# Mutations in a nanobody designed against YncA

The target was the L-amino acid N-acyltransferase YncA from Paraliobacillus ryukyuensis.

Target sequence: MKIREAVLGDHQAIAKVHVDSWRETYRGIVPQTYLNQLSYADRATLWEKIIASDNTVFVAENEAGDIIGFGNGGKERSGDYPNYQGEVYALYLLTDYQQHGIGKKIVKEIASHLKGLQLNGVLIWVLADNPSVGFYQAIGGKKVDEESVDIGGKQLIEAAYGFDQTIFKS

Starting nanobody, numbered sequentially rather than by an antibody scheme: QVQLVESGGGLVQAGGSLRLSCAASGSIRRIYEMGWYRQAPGKERELVAAIDVPLNITYYADSVKGRFTISRDNAKNTVYLQMNSLKPEDTAVYYCAADRIMSGFDYWGQGTQVTVSS

This is the structural model for those sequences.
């Protein structure tokens, strides 16, 4: 298992992971009509433009060279969290590759990259009903906030997990 | 939740300009992307322009590139679409849209009519 920076040709594989991970992870949680409407082409366009910009996207490859996970980040969106100047905007892994320590490695790569940009600490928002929410606490995140979100007409809760410098020490 | 209110549409002669505004309110502090779509009669809704809020990355459809400019006023949570060198084929209802969770645009305005006469 290898983590590297994405290149422009990766956008199709990243989009596949994005959509497939959503559909698998949120089955029974997010309305099925919403999950069915997710678009591989739309997500591929998004990731193509992000990768073509100066934003660094990290990908995880299995031993066959297939992209099975990814994430990116940048400056924290709201300005409301002075202890967490960075944010992980996306972190997705195919279900079969969860619980292999890959998610933690991706978060560490993003956090290290953002620290090099003078953004200390990172915040990650995750749906509270995500079956893998315990992962964020297990890798040293502290829950710092909650907010409701409407997804496909259903009100759900997002939780914010904050990560300080200790993410680098384990 | 997020509410989006468009303004600035109207009738304009070909070659003219219009500026559309979209004011966002509600749970707006974590909007990831805002954009403009348009729908002409008998056609499917199409993306015109979008702006990624935290990364400040702009996107334009090929048909409007060089003529339209999307911009954002961070203080007002308002997104603008400056439309120059308008053509009759730009005639459509223009919709503002917002995405909070990177899954696609979930919030939509009611739309504003733009009509370009020759």
């Amino acid at each position: 298992m290898k983590i590297r920076e994405a290149v422009l040709g990766d956008h199709q594989a990243i989009a596949k992971v994005h959509v497939d991970s959503w559909r698998e992870t949120y089955r029974g949680i997010v309305p099925q009509t919403y999950l069915n409407q997710l678009s591989y082409a739309d997500r591929a366009t998004l990731w193509e433009k992000i990768i073509a910009s100066d934003n660094t996207v990290f990908v995880a490859e299995n031993e066959a060279g297939d992209i099975i996970g990814f994430g990116n980040g940048g400056k924290e969106r709201s300005g409301d969290y002075p202890n967490y100047q960075g944010e992980v905007y996306a972190l997705y892994l195919l279900t079969d590759y969860q619980q292999h320590g890959i998610g933690k490695k991706i978060v560490k790569e993003i956090a290290s990259h953002l620290k090099g940009l003078q953004l200390n600490g990172v915040l990650i928002w995750v749906l509270a009903d995500n079956p893998s929410v315990g992962f964020y606490q297990a890798i040293g995140g502290k829950k710092v906030d909650e907010e409701s979100v409407d997804i496909g007409g259903k009100q759900l809760i997002e939780a914010a997990y904050g990560f300080d410098q200790t993410i680098f020490k384990s | 939740q997020v509410q989006l209110v468009e303004s600035g549409g109207g009738l304009v002669q070909a070659g003219g300009s219009l500026r559309l505004s979209c004011a966002a309110s509600g749970s707006i502090r974590r909007i990831y992307e805002m954009g403009w779509y348009r729908q002409a009669p008998g056609k499917e809704r199409e993306l015109v322009a979008a702006i990624d809020v935290p990364l400040n990355i702009t996107y334009y459809a090929d048909s409007v590139k060089g003529r339209f400019t999307i911009s954002r006023d961070n203080a007002k949570n308002t997104v603008y679409l400056q439309m120059n060198s308008l053509k009759p084929e730009d005639t459509a209802v223009y919709y503002c849209a917002a995405d909070r969770i990177m899954s696609g645009f979930d919030y939509w305005g009611q739309g504003t009519q733009v009509t370009v006469s020759s």

All structures and outcomes described here were computed, and none was measured.

## R30V

Binder Arg30, in CDR1, formed salt bridges with target Glu147 and Glu158 and lay against Trp125. Of the starting design and R30V, the better predicted binder by far was the starting design, which remained the parent. Valine kept only a backbone hydrogen bond to target Arg77, and the pose shifted, suggesting that the long cationic side chain had been an anchor.

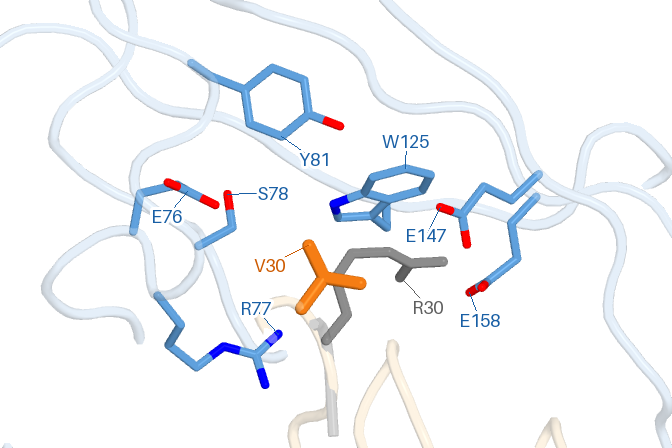
R30V near target Trp125, Glu147 and Glu158, with the old side chain gray, the new one orange and target residues blue. Here and below, any dashes link polar atoms that lie close in one sampled model; the text goes by what most predictions agree on, which may be fewer bonds.

## L55G and I101S

Binder Leu55, in CDR2, touched target Ile50, Asn55 and Tyr89, while Ile101, in CDR3, touched target Trp22 and Ile151. Together, L55G and I101S greatly weakened the predicted interaction. Glycine made no stable contact and serine retained only Trp22, so lost packing was the likely cause.

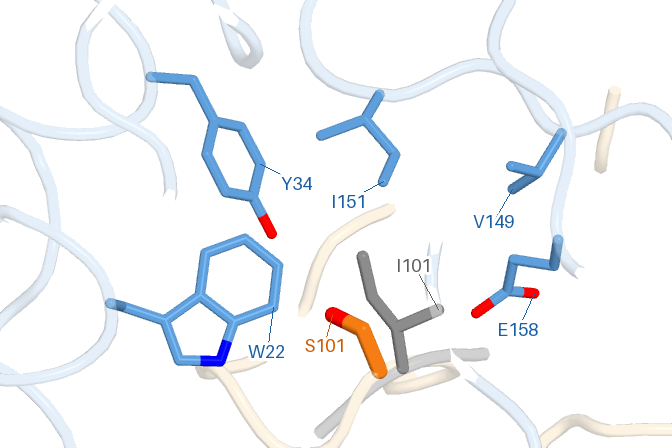
I101S beside target Trp22 and Ile151.

## E33V, Y59S and I101A

Binder Glu33 grazed target Leu46, binder Tyr59 rested on target Lys49, and binder Ile101 met target Trp22 and Ile151. Applied together, these mutations were predicted to be strongly detrimental. Positions 33 and 59 kept their contacts, but alanine scarcely reached its neighbours, making position 101 the likeliest, though unproven, source of the loss.

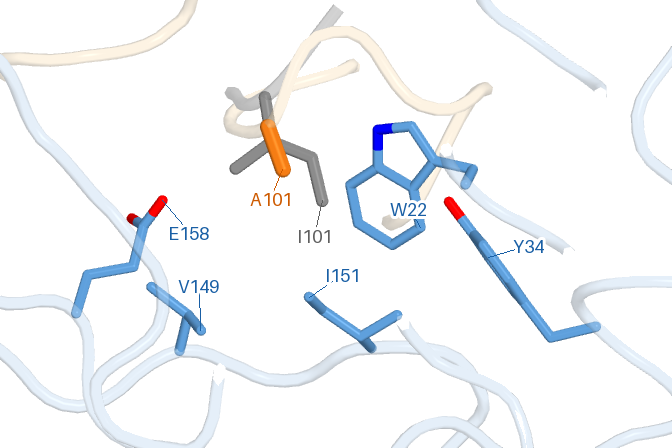
I101A beside target Trp22, Ile151 and Glu158.

## I57M, Y59M and I101L

Binder Ile57, which lay against target helix residues Ile50 and Ser53, was mutated along with Tyr59 and Ile101. Of parent and candidate, the parent was much the better predicted binder. Leucine preserved the contacts with target Trp22 and Ile151, whereas the methionines traded target Ile50 for Lys49 and Lys49 for Thr45. Disturbed packing along the helix was a plausible explanation.

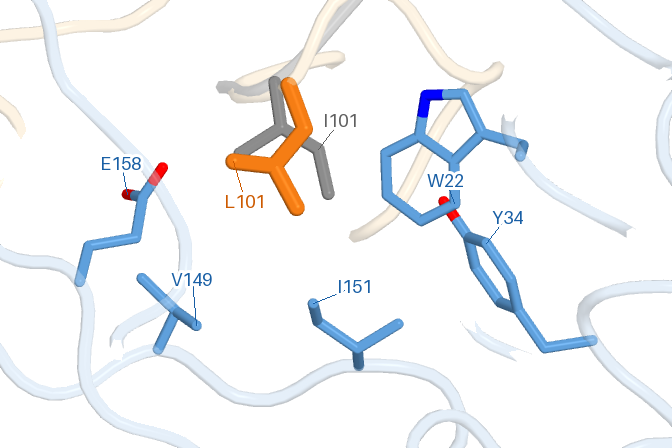
I101L beside target Trp22 and Ile151.

## P54M and L55W

Binder Pro54 touched target Arg77 and shared target Tyr89 with binder Leu55. Enlarging both weakened the modelled interaction. Methionine reached target Lys75 but left Tyr89, and binder positions 55 and 57 both lost target Ile50. The bulkier loop may have fitted this surface less closely.

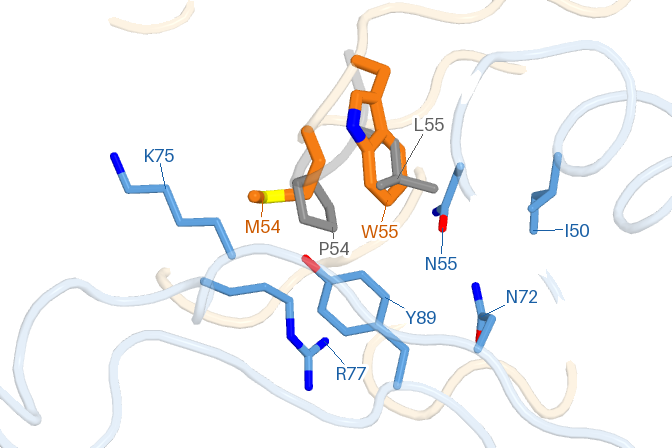
P54M and L55W among target Ile50, Lys75, Arg77 and Tyr89.

## I57R and S103Q

Binder Ile57 sat on the target helix, while binder Ser103 touched target Trp22 and hydrogen-bonded to Tyr34. In this parent, the pair of mutations was predicted to be detrimental. Arginine only brushed target Ser53 and Asp54, and glutamine gained a backbone hydrogen bond to Trp22 but lost Tyr34. Either longer side chain could have been responsible.

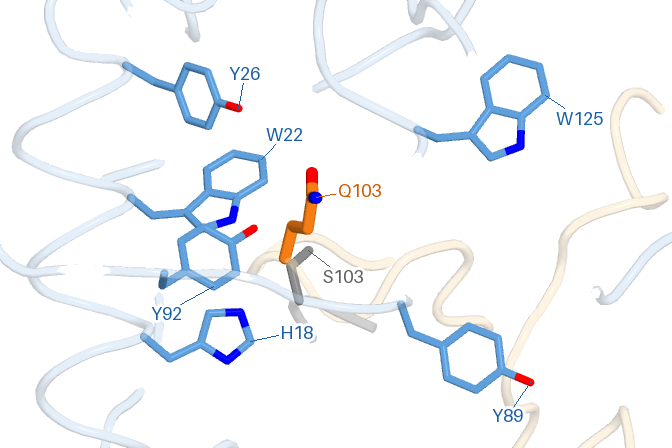
S103Q near target His18, Trp22 and Tyr92, with the old binder laid onto the new pose.

## I31L, I57K and I101V

Three binder isoleucines changed: Ile31, which grazed target Arg77, Ile57 on target Ile50 and Ser53, and Ile101 on target Trp22 and Ile151. Of the two designs, the parent was predicted to bind better. Leucine changed little, lysine hydrogen-bonded to the Ser53 backbone but left Ile50, and valine lost both partners. Reduced hydrophobic contact probably outweighed the new bond.

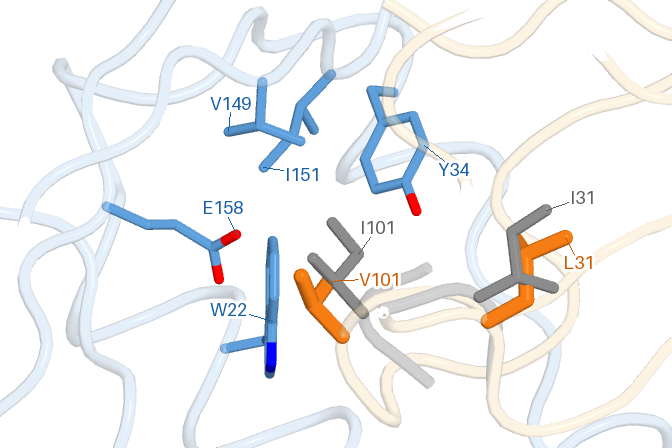
I101V and I31L, with target Trp22, Val149 and Ile151.

## L55Y and M102L

Binder Met102 lay against target Trp47, Ala90 and Tyr89, the last shared with binder Leu55. The effect of L55Y with M102L was a weaker predicted interaction. Tyrosine exchanged its packing for a hydrogen bond to the target Gly73 backbone. Leucine kept the backbone bonds to target His18 and Arg43 but left Trp47 and Ala90 for Leu46, perhaps because it lacked methionine's reach.

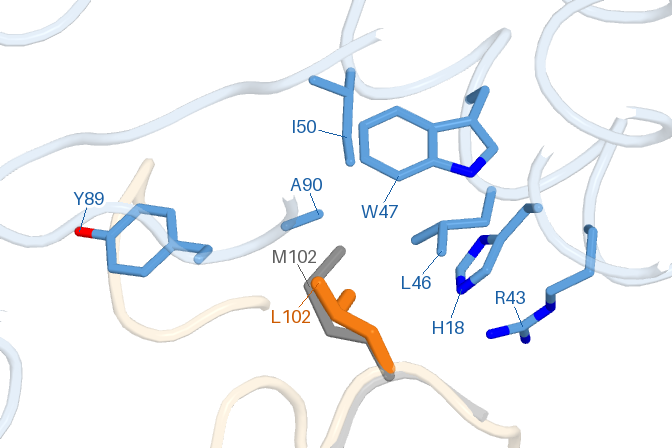
M102L among target Leu46, Trp47, Tyr89 and Ala90.

## I101L and S103G

Binder Ile101 and Ser103 both touched target Trp22, and the serine also bonded to target Tyr34. Applied together, I101L and S103G were predicted to be beneficial, and this candidate became the parent. Leucine added target Leu127, Glu158 and a backbone hydrogen bond to Tyr92, while glycine made only glancing contacts. Binder Glu33 gained a salt bridge with target Arg43. Because I101L had made no such gains alongside serine, glycine may have let the loop settle differently.

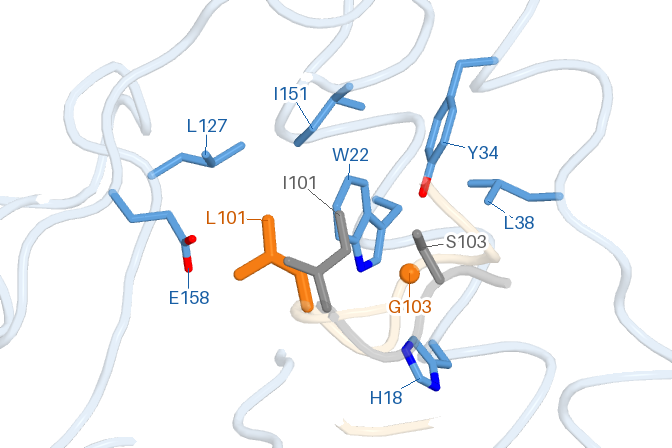
I101L and S103G among target Trp22, Tyr34, Leu127 and Glu158.

## F105L and Y107G

Binder Phe105 grazed target Tyr34 and Arg43, while binder Tyr107 lay on target Asp150 and hydrogen-bonded to its backbone. Between this candidate and the new parent, the prediction favored the parent. Leucine remained peripheral, glycine lost Asp150, and binder Arg100 lost its salt bridge to target Glu158. Removing the tyrosine may have loosened CDR3.

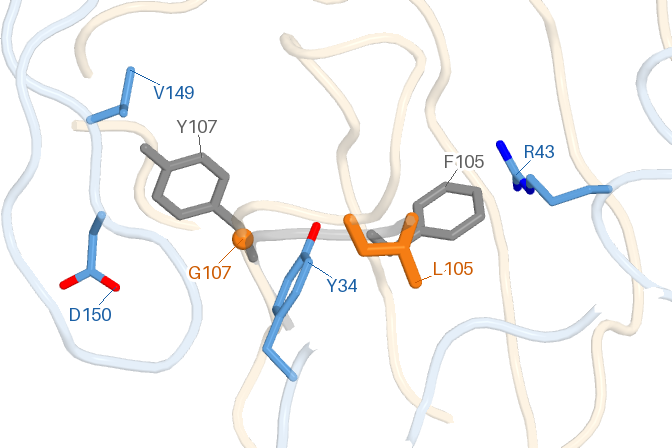
F105L and Y107G, with target Tyr34, Arg43 and Asp150.

## D52F and I57V

Binder Asp52 scarcely reached target Leu46 and Ile50, while binder Ile57 touched target Lys49, Ile50 and Ser53. These mutations strengthened the predicted interaction, and both were carried forward. Phenylalanine packed against target Leu46, Ile50 and Tyr89, and valine retained Lys49 and Ile50. An aromatic ring probably suited this hydrophobic patch better than a carboxylate, although neither mutation was tested alone.

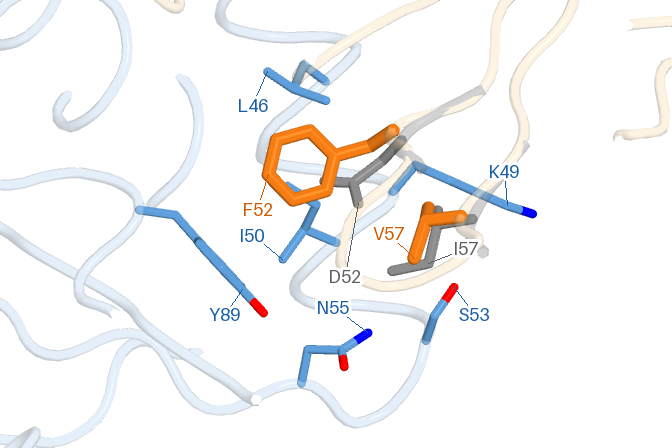
D52F and I57V beside target Leu46, Lys49, Ile50 and Tyr89.

## P54L and L101Y

Binder Pro54 touched target Arg77 and Tyr89, and binder Leu101 touched target Trp22, Val149, Ile151 and Glu158. Introducing P54L and L101Y was predicted to be severely detrimental. Most of those contacts survived, but tyrosine lost Glu158, and binder Phe52 and Val57 lost target Tyr89 and Ile50, respectively. Crowding was possible, though the contacts did not fully explain so large a loss.

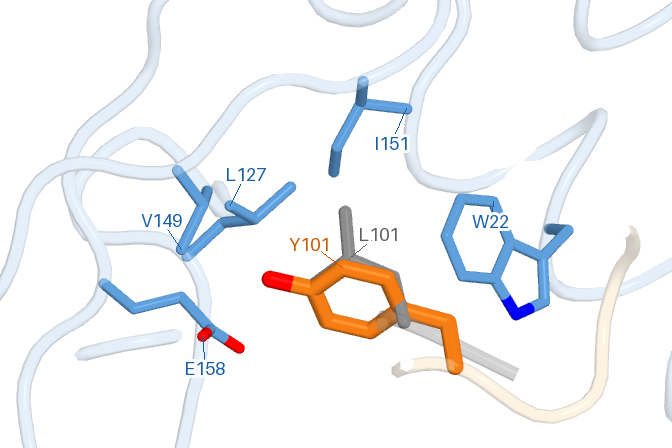
L101Y among target Trp22, Val149, Ile151 and Glu158.

## R29K

Binder Arg29 hydrogen-bonded to the backbone of target Ser78. Of the parent and R29K, the better predicted binder was the mutant, which became the parent. Lysine lay against Ser78 and formed a salt bridge with target Asp80. Arginine had made that bridge in the starting design, so the shorter side chain may simply have suited the current geometry.

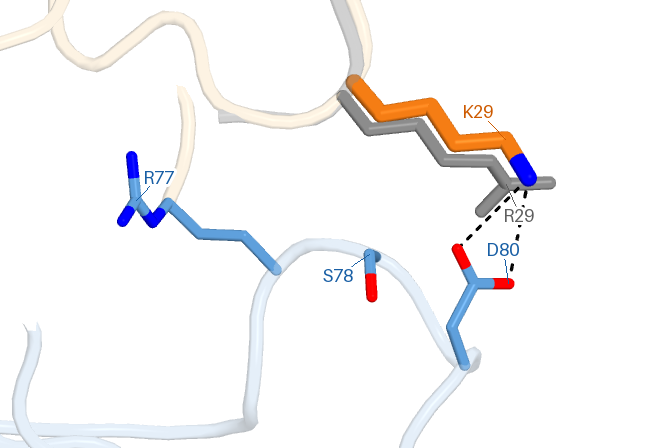
R29K beside target Arg77, Ser78 and Asp80.

## E33V, R100I and Y107W

Binder Glu33 paired with target Arg43, binder Arg100 with target Glu147 and Glu158, and binder Tyr107 with the target Asp150 backbone. Mutating all three sharply weakened the computed interaction. Those salt bridges disappeared and tryptophan only skimmed Asp150. New packing elsewhere apparently could not replace the lost polar contacts.

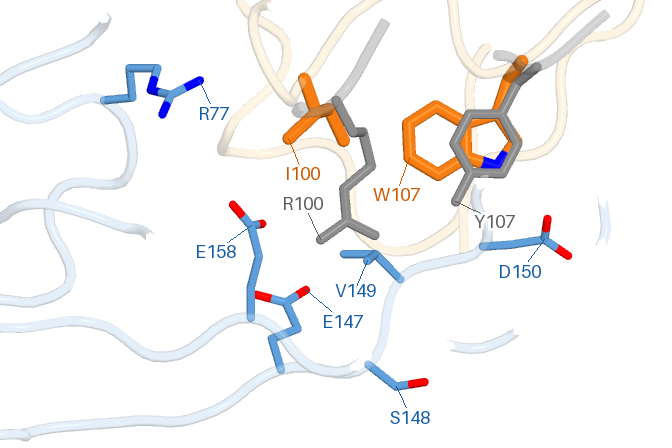
R100I and Y107W near target Glu147, Asp150 and Glu158.

## Y32I, D99N and D106N

Binder Tyr32 packed against and hydrogen-bonded to target Arg77 and Tyr89, binder Asp99 grazed target Arg43, and binder Asp106 touched target Tyr34. Applied to this parent, the mutations were predicted to be beneficial, and all three were retained. Isoleucine kept the packing without the bonds, and position 99 made no lasting contact. Binder Asn106 bonded to the target Asp150 backbone and touched Ile151. Removing negative charge may have eased the approach to this acidic strand.

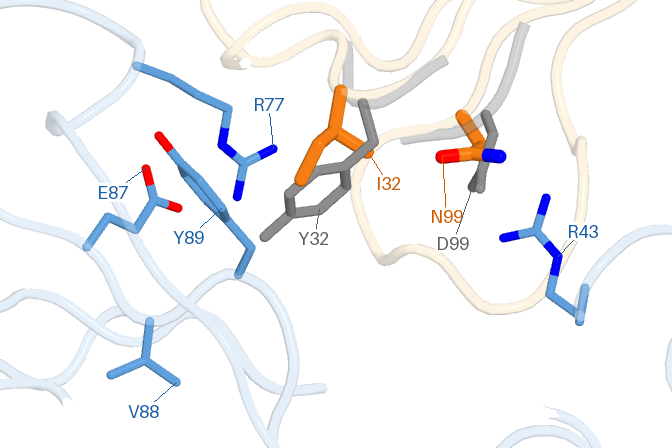
Y32I and D99N, with target Arg43, Arg77 and Tyr89.

## G103P and N106S

Binder Gly103 lay loosely near target His18, Trp22, Leu38 and Arg43, while binder Asn106 engaged target Asp150 and Ile151. Neither design was clearly the better predicted binder, so the parent stayed. Proline packed against those four neighbours, and serine kept the Asp150 bond but lost Ile151. Hydrogen bonds lost elsewhere, including that from binder Met102 to His18, may have offset the added packing.

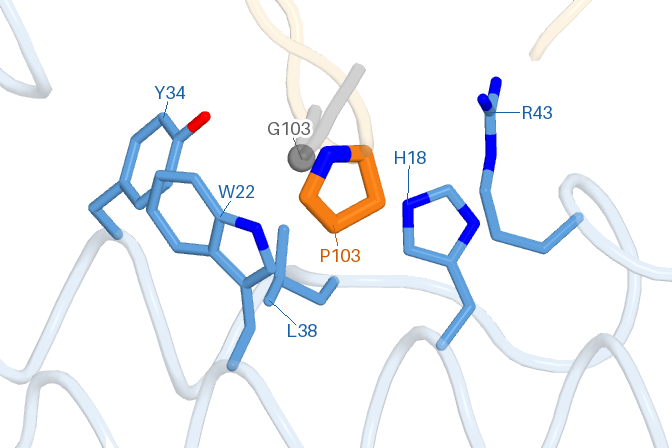
G103P among target His18, Trp22, Leu38 and Arg43.

## L55D

Binder Leu55 now touched only target Asn55 and Tyr89. L55D left the predicted interaction essentially unchanged and was not kept. Aspartate lost Tyr89 but hydrogen-bonded to Asn55, suggesting that a polar contact could compensate for hydrophobic packing here.

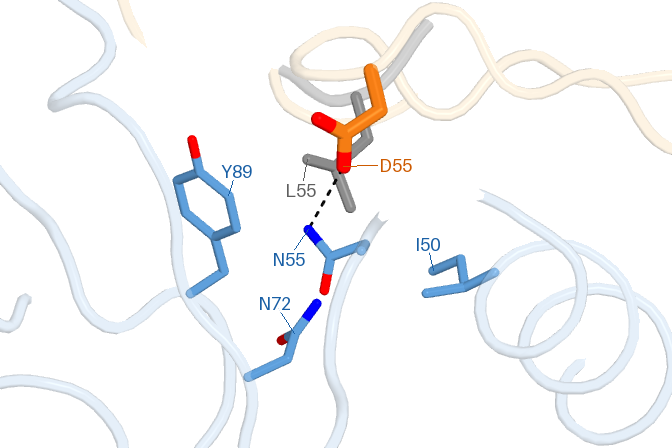
L55D beside target Asn55 and Tyr89.

## R100K, G104F and N106P

Binder Arg100 bridged target Glu147 and Glu158, while binder Gly104 and Asn106 hydrogen-bonded to target Tyr34 and Asp150, respectively. Together, these mutations were predicted to be about neutral, and the parent was retained. Lysine kept only Glu147, proline touched target Val149, and phenylalanine spread across target Trp22, Val30, Tyr34, Gln37, Leu38 and Ile151. The new packing plausibly balanced the lost polar contacts.

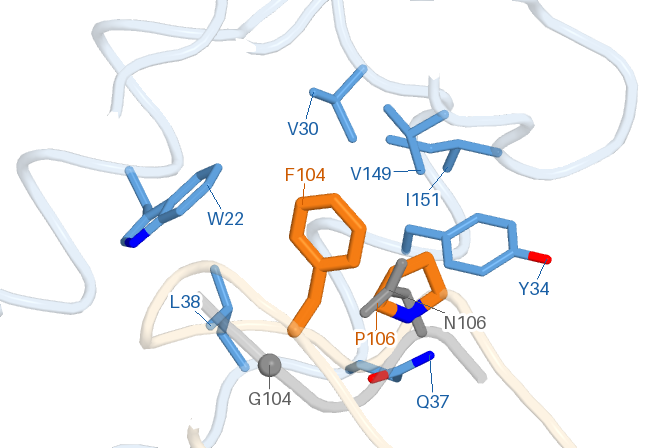
G104F and N106P among target Trp22, Tyr34, Leu38 and Val149.

## The resulting design and the preferences of YncA

The best design carried R29K, Y32I, D52F, I57V, D99N, I101L, S103G and D106N. Its interface was modelled with confidence, and it was predicted to bind far better than the starting nanobody.

Final sequence: QVQLVESGGGLVQAGGSLRLSCAASGSIKRIIEMGWYRQAPGKERELVAAIFVPLNVTYYADSVKGRFTISRDNAKNTVYLQMNSLKPEDTAVYYCAANRLMGGFNYWGQGTQVTVSS

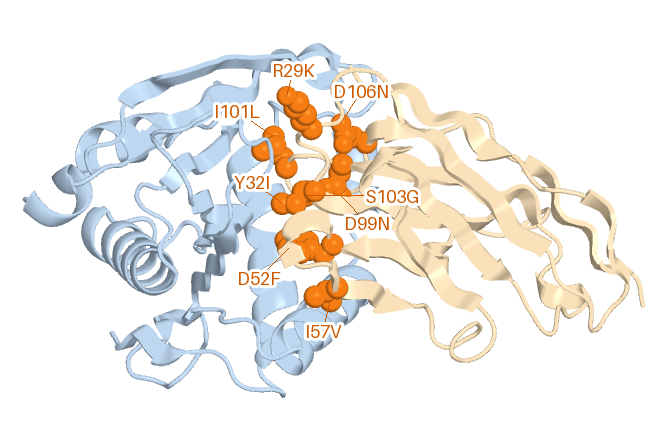
The final complex, with the target pale blue, the binder pale orange and side chains that differ from the start as orange spheres.

The predictions favored cationic binder residues opposite the target's acids: Arg30 and Arg100 facing Glu147 and Glu158, and Lys29 facing Asp80. Single mutations supported the choices at positions 29 and 30, whereas most other preferences were inferred from combinations.

They also favored closely fitted hydrophobic side chains. These were binder Leu101 against target Trp22 and Leu127, accompanied by glycine at 103; binder Met102 against target Trp47 and Tyr89; and binder Phe52 and Val57 on the helix around target Ile50. Polar support came from binder Glu33 opposite target Arg43, and from binder Asn106 and Tyr107 at the target Asp150 backbone.

The predictions disfavored candidates with aliphatic replacements for the binder arginines at 30 or 100, small residues or tyrosine at 101, long side chains at 57, bulkier residues at 54 and 55, or loss of Tyr107. Aspartate was tolerated at 55, and extra packing at 103 or 104 brought no predicted gain when polar contacts were lost alongside it.